Designing a nanobody against a Streptomyces ATP-binding protein

The target is an ATP-binding protein from Streptomyces, or possibly one domain of it. The site is a mostly helical surface, bordered by loops, that mixes hydrophobic and charged side chains.

Target sequence: MTAGEARDTVRHLLDGHYAARGGPSGTEVADALLVTSELVTNANRHGGGLTAFSAHVVHGELMLQITDRSPLSPHVLEAERSTPGGFGWALASRLCRTLYVRPLPDGSGKTIVACLPL

Starting nanobody: QVQLQESGGGLVQAGGSLRLSCAASGRTSSNLWYGWFRQAPGKEREFVATVYARNGVTVYADFVKGRFTLSRDNAKNMVYLQMNSLKPEDTAVYYCGAAEVIYSISDSEEYDYWGQGTQVTVSS

Folding the sequences together gives this model.
Amino acid sequence: MTAGEARDTVRHLLDGHYAARGGPSGTEVADALLVTSELVTNANRHGGGLTAFSAHVVHGELMLQITDRSPLSPHVLEAERSTPGGFGWALASRLCRTLYVRPLPDGSGKTIVACLPL
Amino acid sequence: QVQLQESGGGLVQAGGSLRLSCAASGRTSSNLWYGWFRQAPGKEREFVATVYARNGVTVYADFVKGRFTLSRDNAKNMVYLQMNSLKPEDTAVYYCGAAEVIYSISDSEEYDYWGQGTQVTVSS
Repeated sequence: MTAGEARDTVRHLLDGHYAARGGPSGTEVADALLVTSELVTNANRHGGGLTAFSAHVVHGELMLQITDRSPLSPHVLEAERSTPGGFGWALASRLCRTLYVRPLPDGSGKTIVACLPL
Repeated sequence: QVQLQESGGGLVQAGGSLRLSCAASGRTSSNLWYGWFRQAPGKEREFVATVYARNGVTVYADFVKGRFTLSRDNAKNMVYLQMNSLKPEDTAVYYCGAAEVIYSISDSEEYDYWGQGTQVTVSS
């Protein structure tokens, strides 16, 4: 799954969410699409590849789960780079209400869980 | 159409400080990201810092954290980069960029509008 496909999934989900609510009051949709794009790009470029992606609206928040093939924490991966790109964790930590990492039990990767206000 | 103009570059000794300014004009809005990038000879533009005008969210490249501070004056449509503890490695042309829609804040190709650049030279 590309970052563009993930953004389209989130856009469709949020269009449905706001159809009954008249639209976002602020930057919620733009923030969600940016965080989605940055985290999926991190998984594909720096996390060994995206292996699972999910997006759901739960209690008025967007919950993203991004699974990749690297057991290394996002801040370790970002510190190892000297080139542009891959600031998804730093950005997400500023925009998300909840952000944490869940290592896969078998050590084959990790899931990033990100919750954004809607 | 957004127009950007950088100023405040110059020659400074190592350990010194400079304050860069970026004046934005034209169709500015609160939905813009304003980023600073730099380019040394023979290198690609390197991300320095960016700020989202609507909510003030600011992200810095790792190499500048603690030395540079990005701020914005929305009323004046000005973006400032305060650069302290300058090193010879900071020598570059510094560019202000703006983006209406962005999916990678550190990717210079996602910024739609650019200034002409301002030279910063840090002597040892």

Numbering runs sequentially along each chain, not by an antibody scheme. Target residues are always marked as such, and all others belong to the nanobody, whose binding loops are CDR1, CDR2 and CDR3. Both the structures and the changes in binding are a model's predictions, not measurements. Each round mutates the template, the best design so far. The first template is the starting nanobody, which cannot be placed reliably on the target.

Problem 1. Would you expect L32Y to loosen the nanobody's hold on the target?

Solution. No, the predicted hold is about the same. With either leucine or tyrosine at this CDR1 position the binding mode is uncertain, so there are no contacts to compare. The template stays.

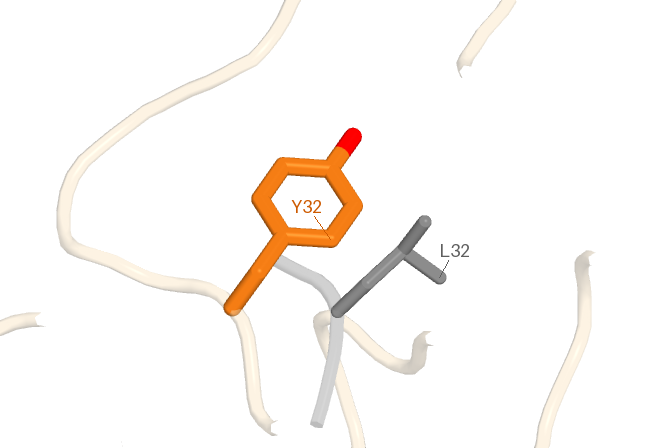
L32Y has no target residue near enough to draw; close-ups show the old side chain in gray, the new one in orange and target residues in blue. The close-ups each come from a single predicted structure, whose polar contacts are dashed; a bond that most other predictions lack is treated as absent in the text.

Problem 2. Would L32Y+V57I tighten or loosen the grip on the target?

Solution. Tighten it, as modelled. The nanobody now takes up a defined position, with I57 in CDR2 resting against target R94 and L95, while Y32 makes no consistent contact. Since L32Y alone changes little, V57I appears to make the difference, perhaps because its extra carbon reaches further onto the nonpolar parts of those side chains. Both mutations enter the template.

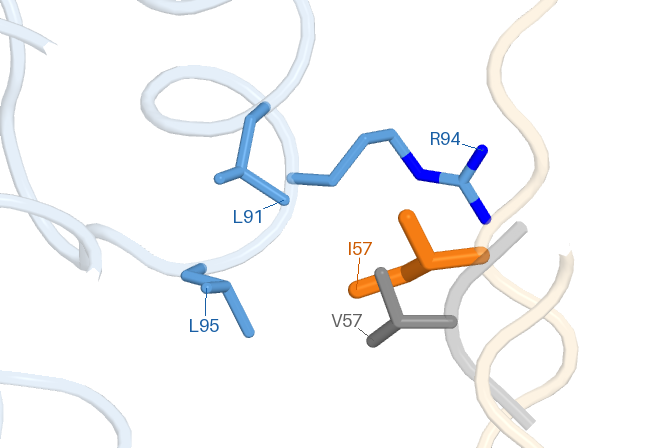
V57I with target L91, R94 and L95.

Problem 3. Is the interaction likely to be reinforced by R54K+Y103N?

Solution. No, it is predicted to be badly undermined. In the template, R54 in CDR2 lies against target T27. Y103 in CDR3 leans on target R7 and L33, hydrogen-bonds to target R11 and makes a backbone hydrogen bond to target S37. The variant has no dependable placement. Losing the ring is a plausible cause, but the two mutations are not separated.

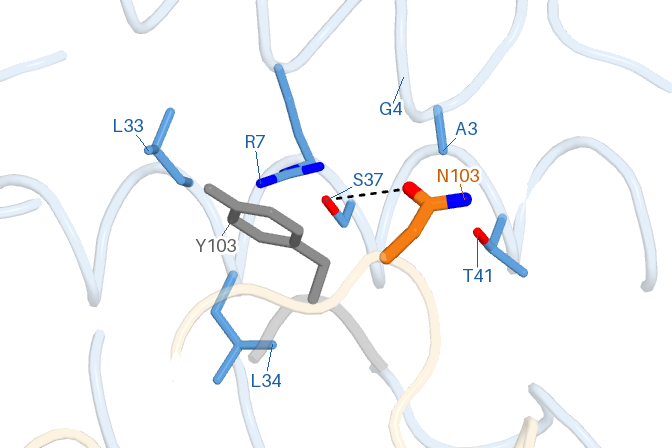
Y103N among target residues including R7, L33, L34 and S37.

Problem 4. Would you expect R54E+I105W to loosen the hold?

Solution. Yes, the predicted hold loosens greatly, and the docking becomes uncertain. I105 in CDR3 sits against target L34 and F87, with a backbone hydrogen bond to target E38. Tryptophan may be too bulky there, though reversing the charge beside target T27 could also contribute.

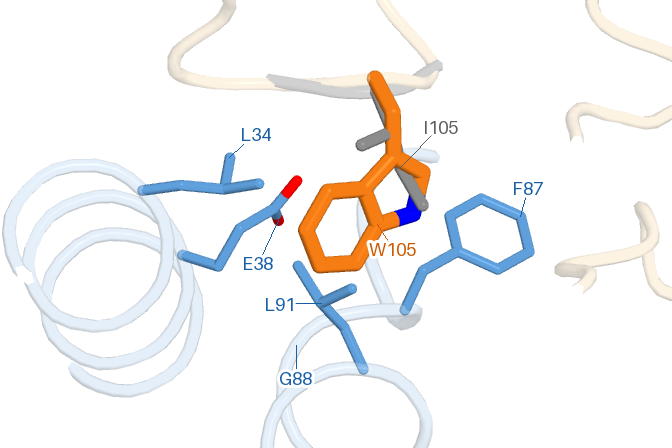
I105W, overlaid on the template's pose, with target L34, E38, F87 and L91.

Problem 5. Would N31I tighten or loosen the grip?

Solution. Loosen it sharply, according to the prediction. N31 in CDR1 only grazes target T27, yet with isoleucine this template has no settled position. So faint a contact does not explain so large a loss.

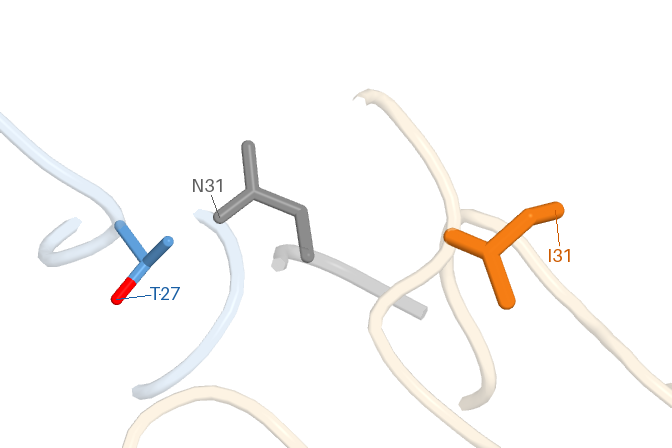
N31I, overlaid on the template's pose, beside target T27.

Problem 6. Is the interaction likely to be reinforced by Y103F+S106V?

Solution. No, it is expected to be much weaker, and no clear binding mode remains. Both CDR3 mutations remove a hydroxyl, one from Y103, which bonds to target R11, and one from S106, which lies on target F87. This round cannot apportion the blame.

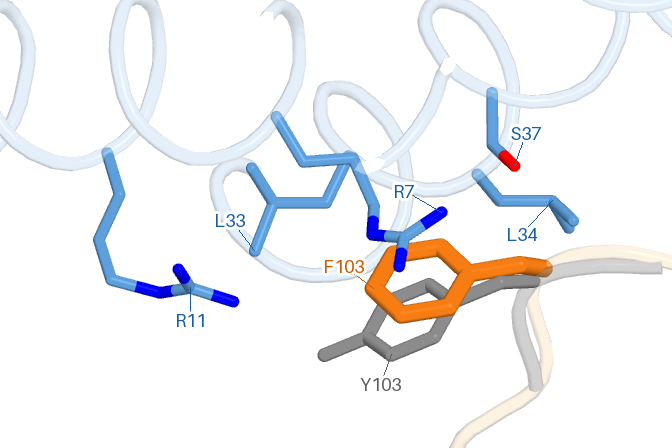
Y103F from the double mutant, overlaid on the template's pose, with target R7, R11, L33 and S37.

Problem 7. Would you expect Y103F alone to loosen the hold?

Solution. Yes, the computed hold loosens greatly, again without a reliable placement. Phenylalanine keeps the ring but cannot make the side-chain hydrogen bond to target R11, which suggests that this particular template depends on that bond.

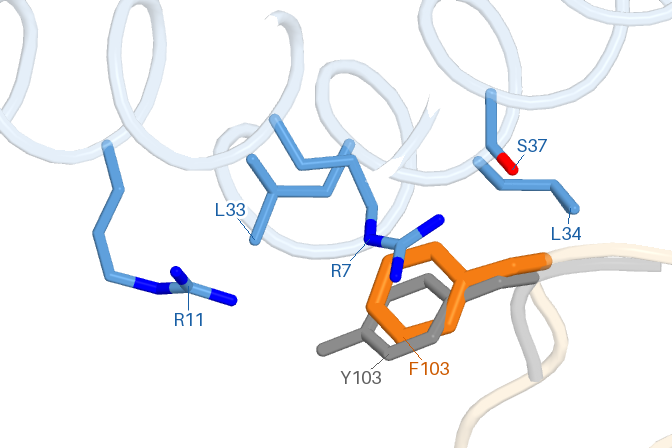
Y103F alone, overlaid on the template's pose, with target R7, R11, L33 and S37.

Problem 8. Would Y52R tighten or loosen the grip?

Solution. Tighten it, the model predicts. Y52 in CDR2 merely brushes target T27 and D31. R52 presses against target T27, hydrogen-bonds to it and forms a salt bridge with target D31. A long, positive side chain apparently suits this polar, acidic patch. Y52R joins the template.

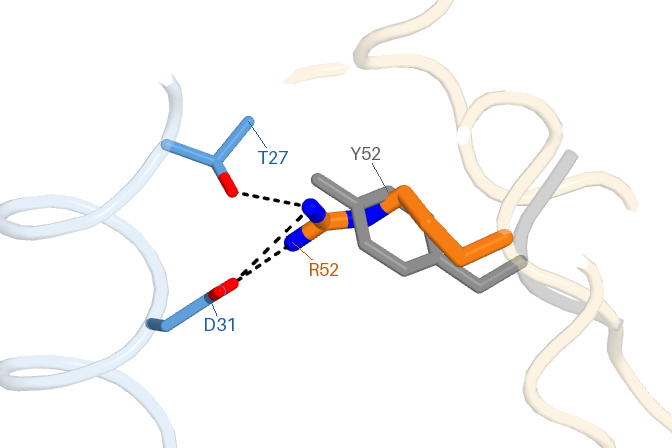
Y52R with target T27 and D31.

Problem 9. Is the interaction likely to be reinforced by I105M+D107N?

Solution. No, it is predicted to be severely undermined. M105 keeps isoleucine's contacts with target L34, F87 and L91 and the backbone bond to target E38. Further along CDR3, N107 loses only a glancing contact with target P84. These small differences leave the size of the drop unexplained.

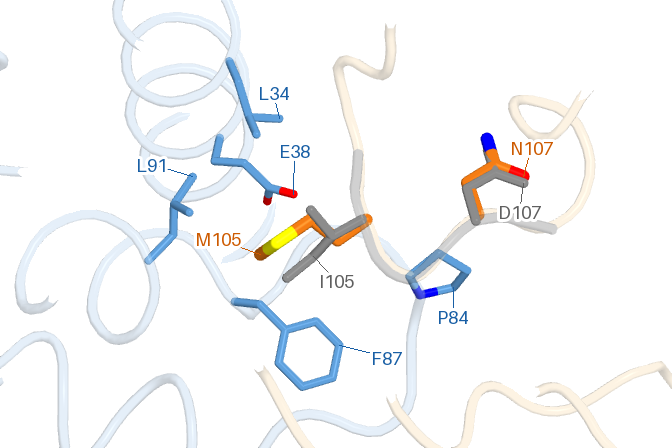
I105M+D107N with target L34, E38, P84, F87 and L91.

Problem 10. Would you expect I57M+I102F+S104G to loosen the hold?

Solution. Yes, the modelled hold is far looser, with no trustworthy placement. In the template, I57 meets target R94 and L95, while in CDR3 I102 touches target L34 and S104 skims target L34, E38 and G85. Reshaping two hydrophobic contacts may spoil the fit, and glycine may make the loop floppier, but no mutation is isolated.

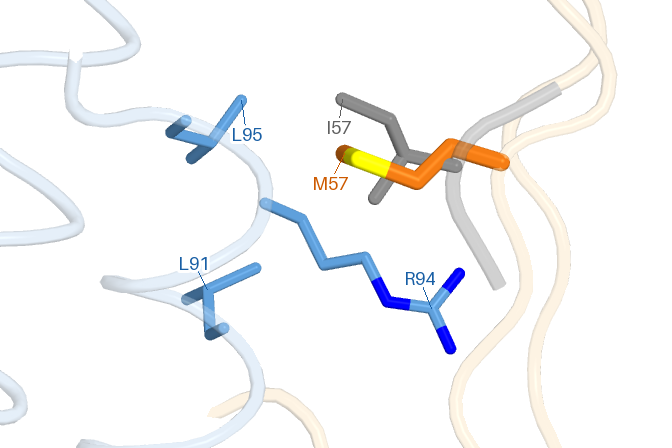
I57M with target L91, R94 and L95.

Problem 11. Would W33F+R52Y+E109D tighten or loosen the grip?

Solution. Loosen it greatly, as predicted, leaving the binding mode unresolved. W33 in CDR1 covers target L34 and L91, and E109 in CDR3 has no lasting contact. R52Y undoes round 8 and removes the salt bridge to target D31, making it a likely, though unproven, contributor.

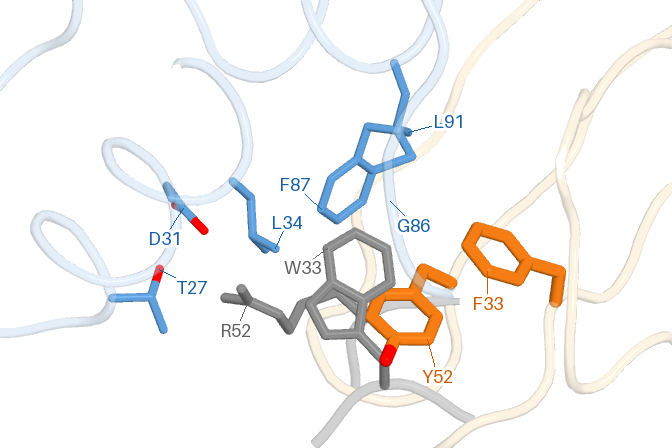
W33F+R52Y with target T27, D31, L34, F87 and L91.

Problem 12. Is the interaction likely to be reinforced by W33F+I57F+S106D?

Solution. No, the computed interaction is undermined. F33 keeps target L34 but loses target L91, as does the unchanged I105, while F57 adds that leucine to its partners. D106, like serine, lies on target F87 and bonds to the backbone of target G85. The cost may come from the rearranged packing or from a charge beside a hydrophobic ring.

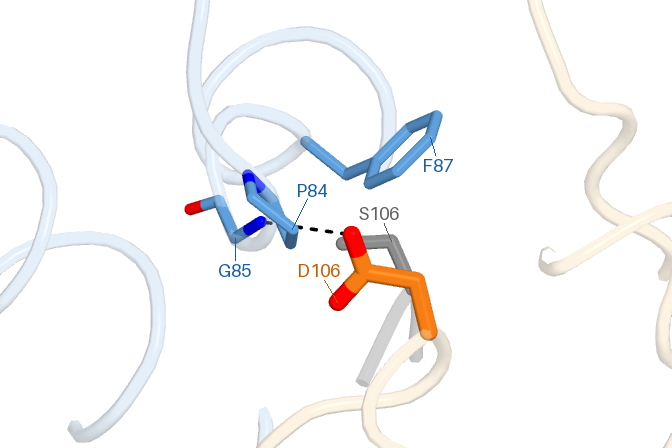
S106D with target P84, G85 and F87.

Problem 13. Would you expect N31R+I102S+Y103D to loosen the hold?

Solution. Yes, the predicted hold loosens drastically, and the nanobody cannot be positioned with confidence. In the template, N31 meets target T27, I102 meets target L34, and Y103 spans target R7, L33 and S37. Small polar residues at 102 and 103 probably give up much of this packing, while the share due to N31R is unknown.

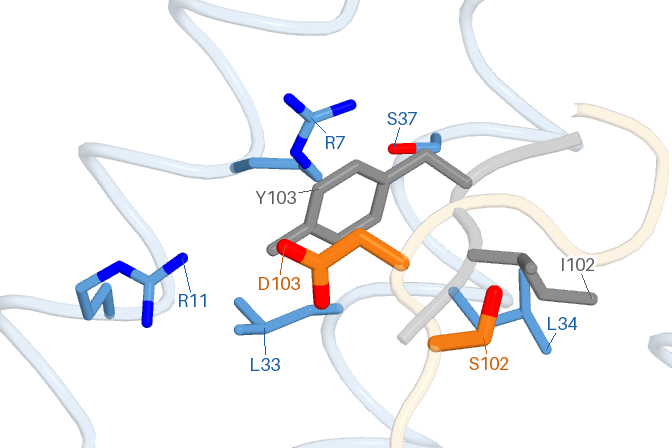
I102S+Y103D with target R7, R11, L33, L34 and S37.

Problem 14. Would T58S+Y103H+D107N tighten or loosen the grip?

Solution. Loosen it, in the model. S58 in CDR2 preserves the backbone bond to target R94, and N107 loses the faint touch on target P84. H103 keeps target R7 and the backbone bond to target S37, but no longer nestles against target L33 or S37. Its smaller, more polar ring may account for part of the loss.

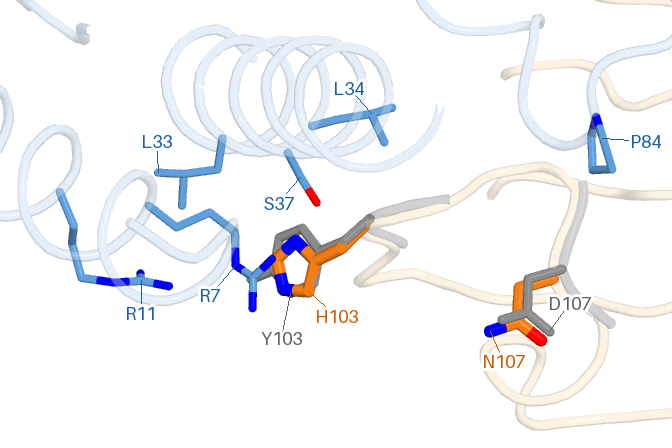
Y103H+D107N with target R7, L33, S37 and P84.

Problem 15. Is the interaction likely to be reinforced by N31I+W33F+Y103F?

Solution. Yes, it is predicted to be greatly reinforced, and all three mutations enter the template. I31 gives up contact with target T27, F33 keeps target L34 but not L91, and R52 stops packing against target T27. Meanwhile Y32 settles onto target T27 and A30 and bonds to the latter's backbone, suggesting that CDR1 has reseated. F103 retains tyrosine's contacts with target R7, L33 and S37.

No single mutation can take the credit, and N31I and Y103F each fare very badly in an earlier template. One difference is that Y103 enters this round with no bond to target R11, so its hydroxyl may have become dispensable.

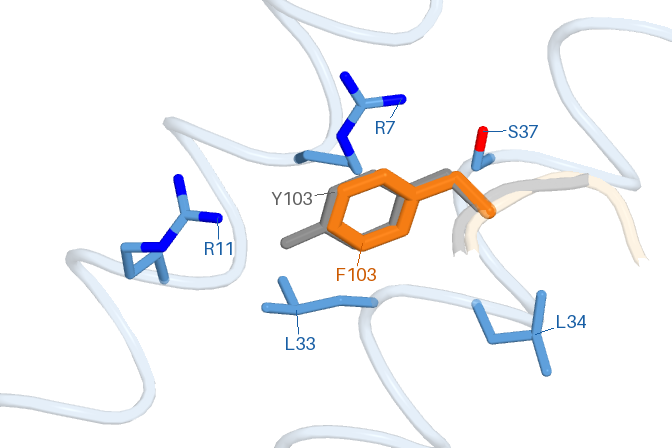
Y103F with target R7, R11, L33, L34 and S37.

The best design overall is N31I+L32Y+W33F+Y52R+V57I+Y103F. Its interface is modelled with confidence, and it is predicted to bind far better than the starting nanobody.

Final sequence: QVQLQESGGGLVQAGGSLRLSCAASGRTSSIYFYGWFRQAPGKEREFVATVRARNGITVYADFVKGRFTLSRDNAKNMVYLQMNSLKPEDTAVYYCGAAEVIFSISDSEEYDYWGQGTQVTVSS

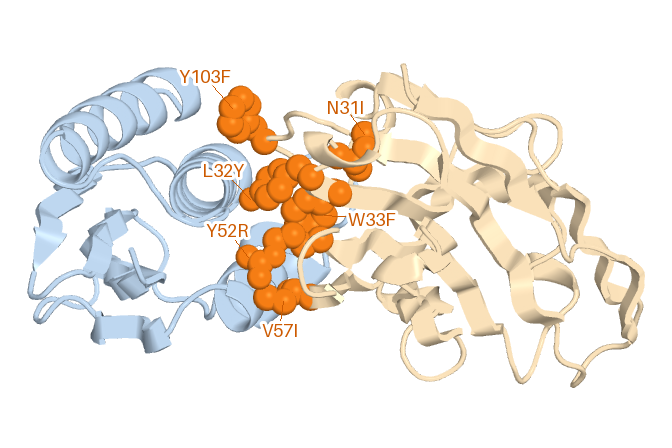
The final complex, with the target in pale blue, the nanobody in pale orange and side chains that differ from the start as orange spheres.

The predictions favor a binder that covers target L34, F87 and L91 with hydrophobic side chains, here F33, V59, I102, I105 and framework F47. To either side, they favor isoleucine at 57 against target R94 and L95, and a six-membered aromatic ring at 103 against target R7 and L33. Polar anchors complete the interface: arginine at 52 pairs with target D31, tyrosine at 32 hydrogen-bonds to target A30 and D31, and positions 58, 103 and 105 make backbone bonds to target R94, S37 and E38, respectively.

The predictions disfavor variants that lose R52, put smaller polar residues at 103, or replace the isoleucines at 57, 102 or 105, although all of these come from combined mutations. They favor I31, F33 and F103 only as a group in a template carrying R52, so none should be assumed to help alone.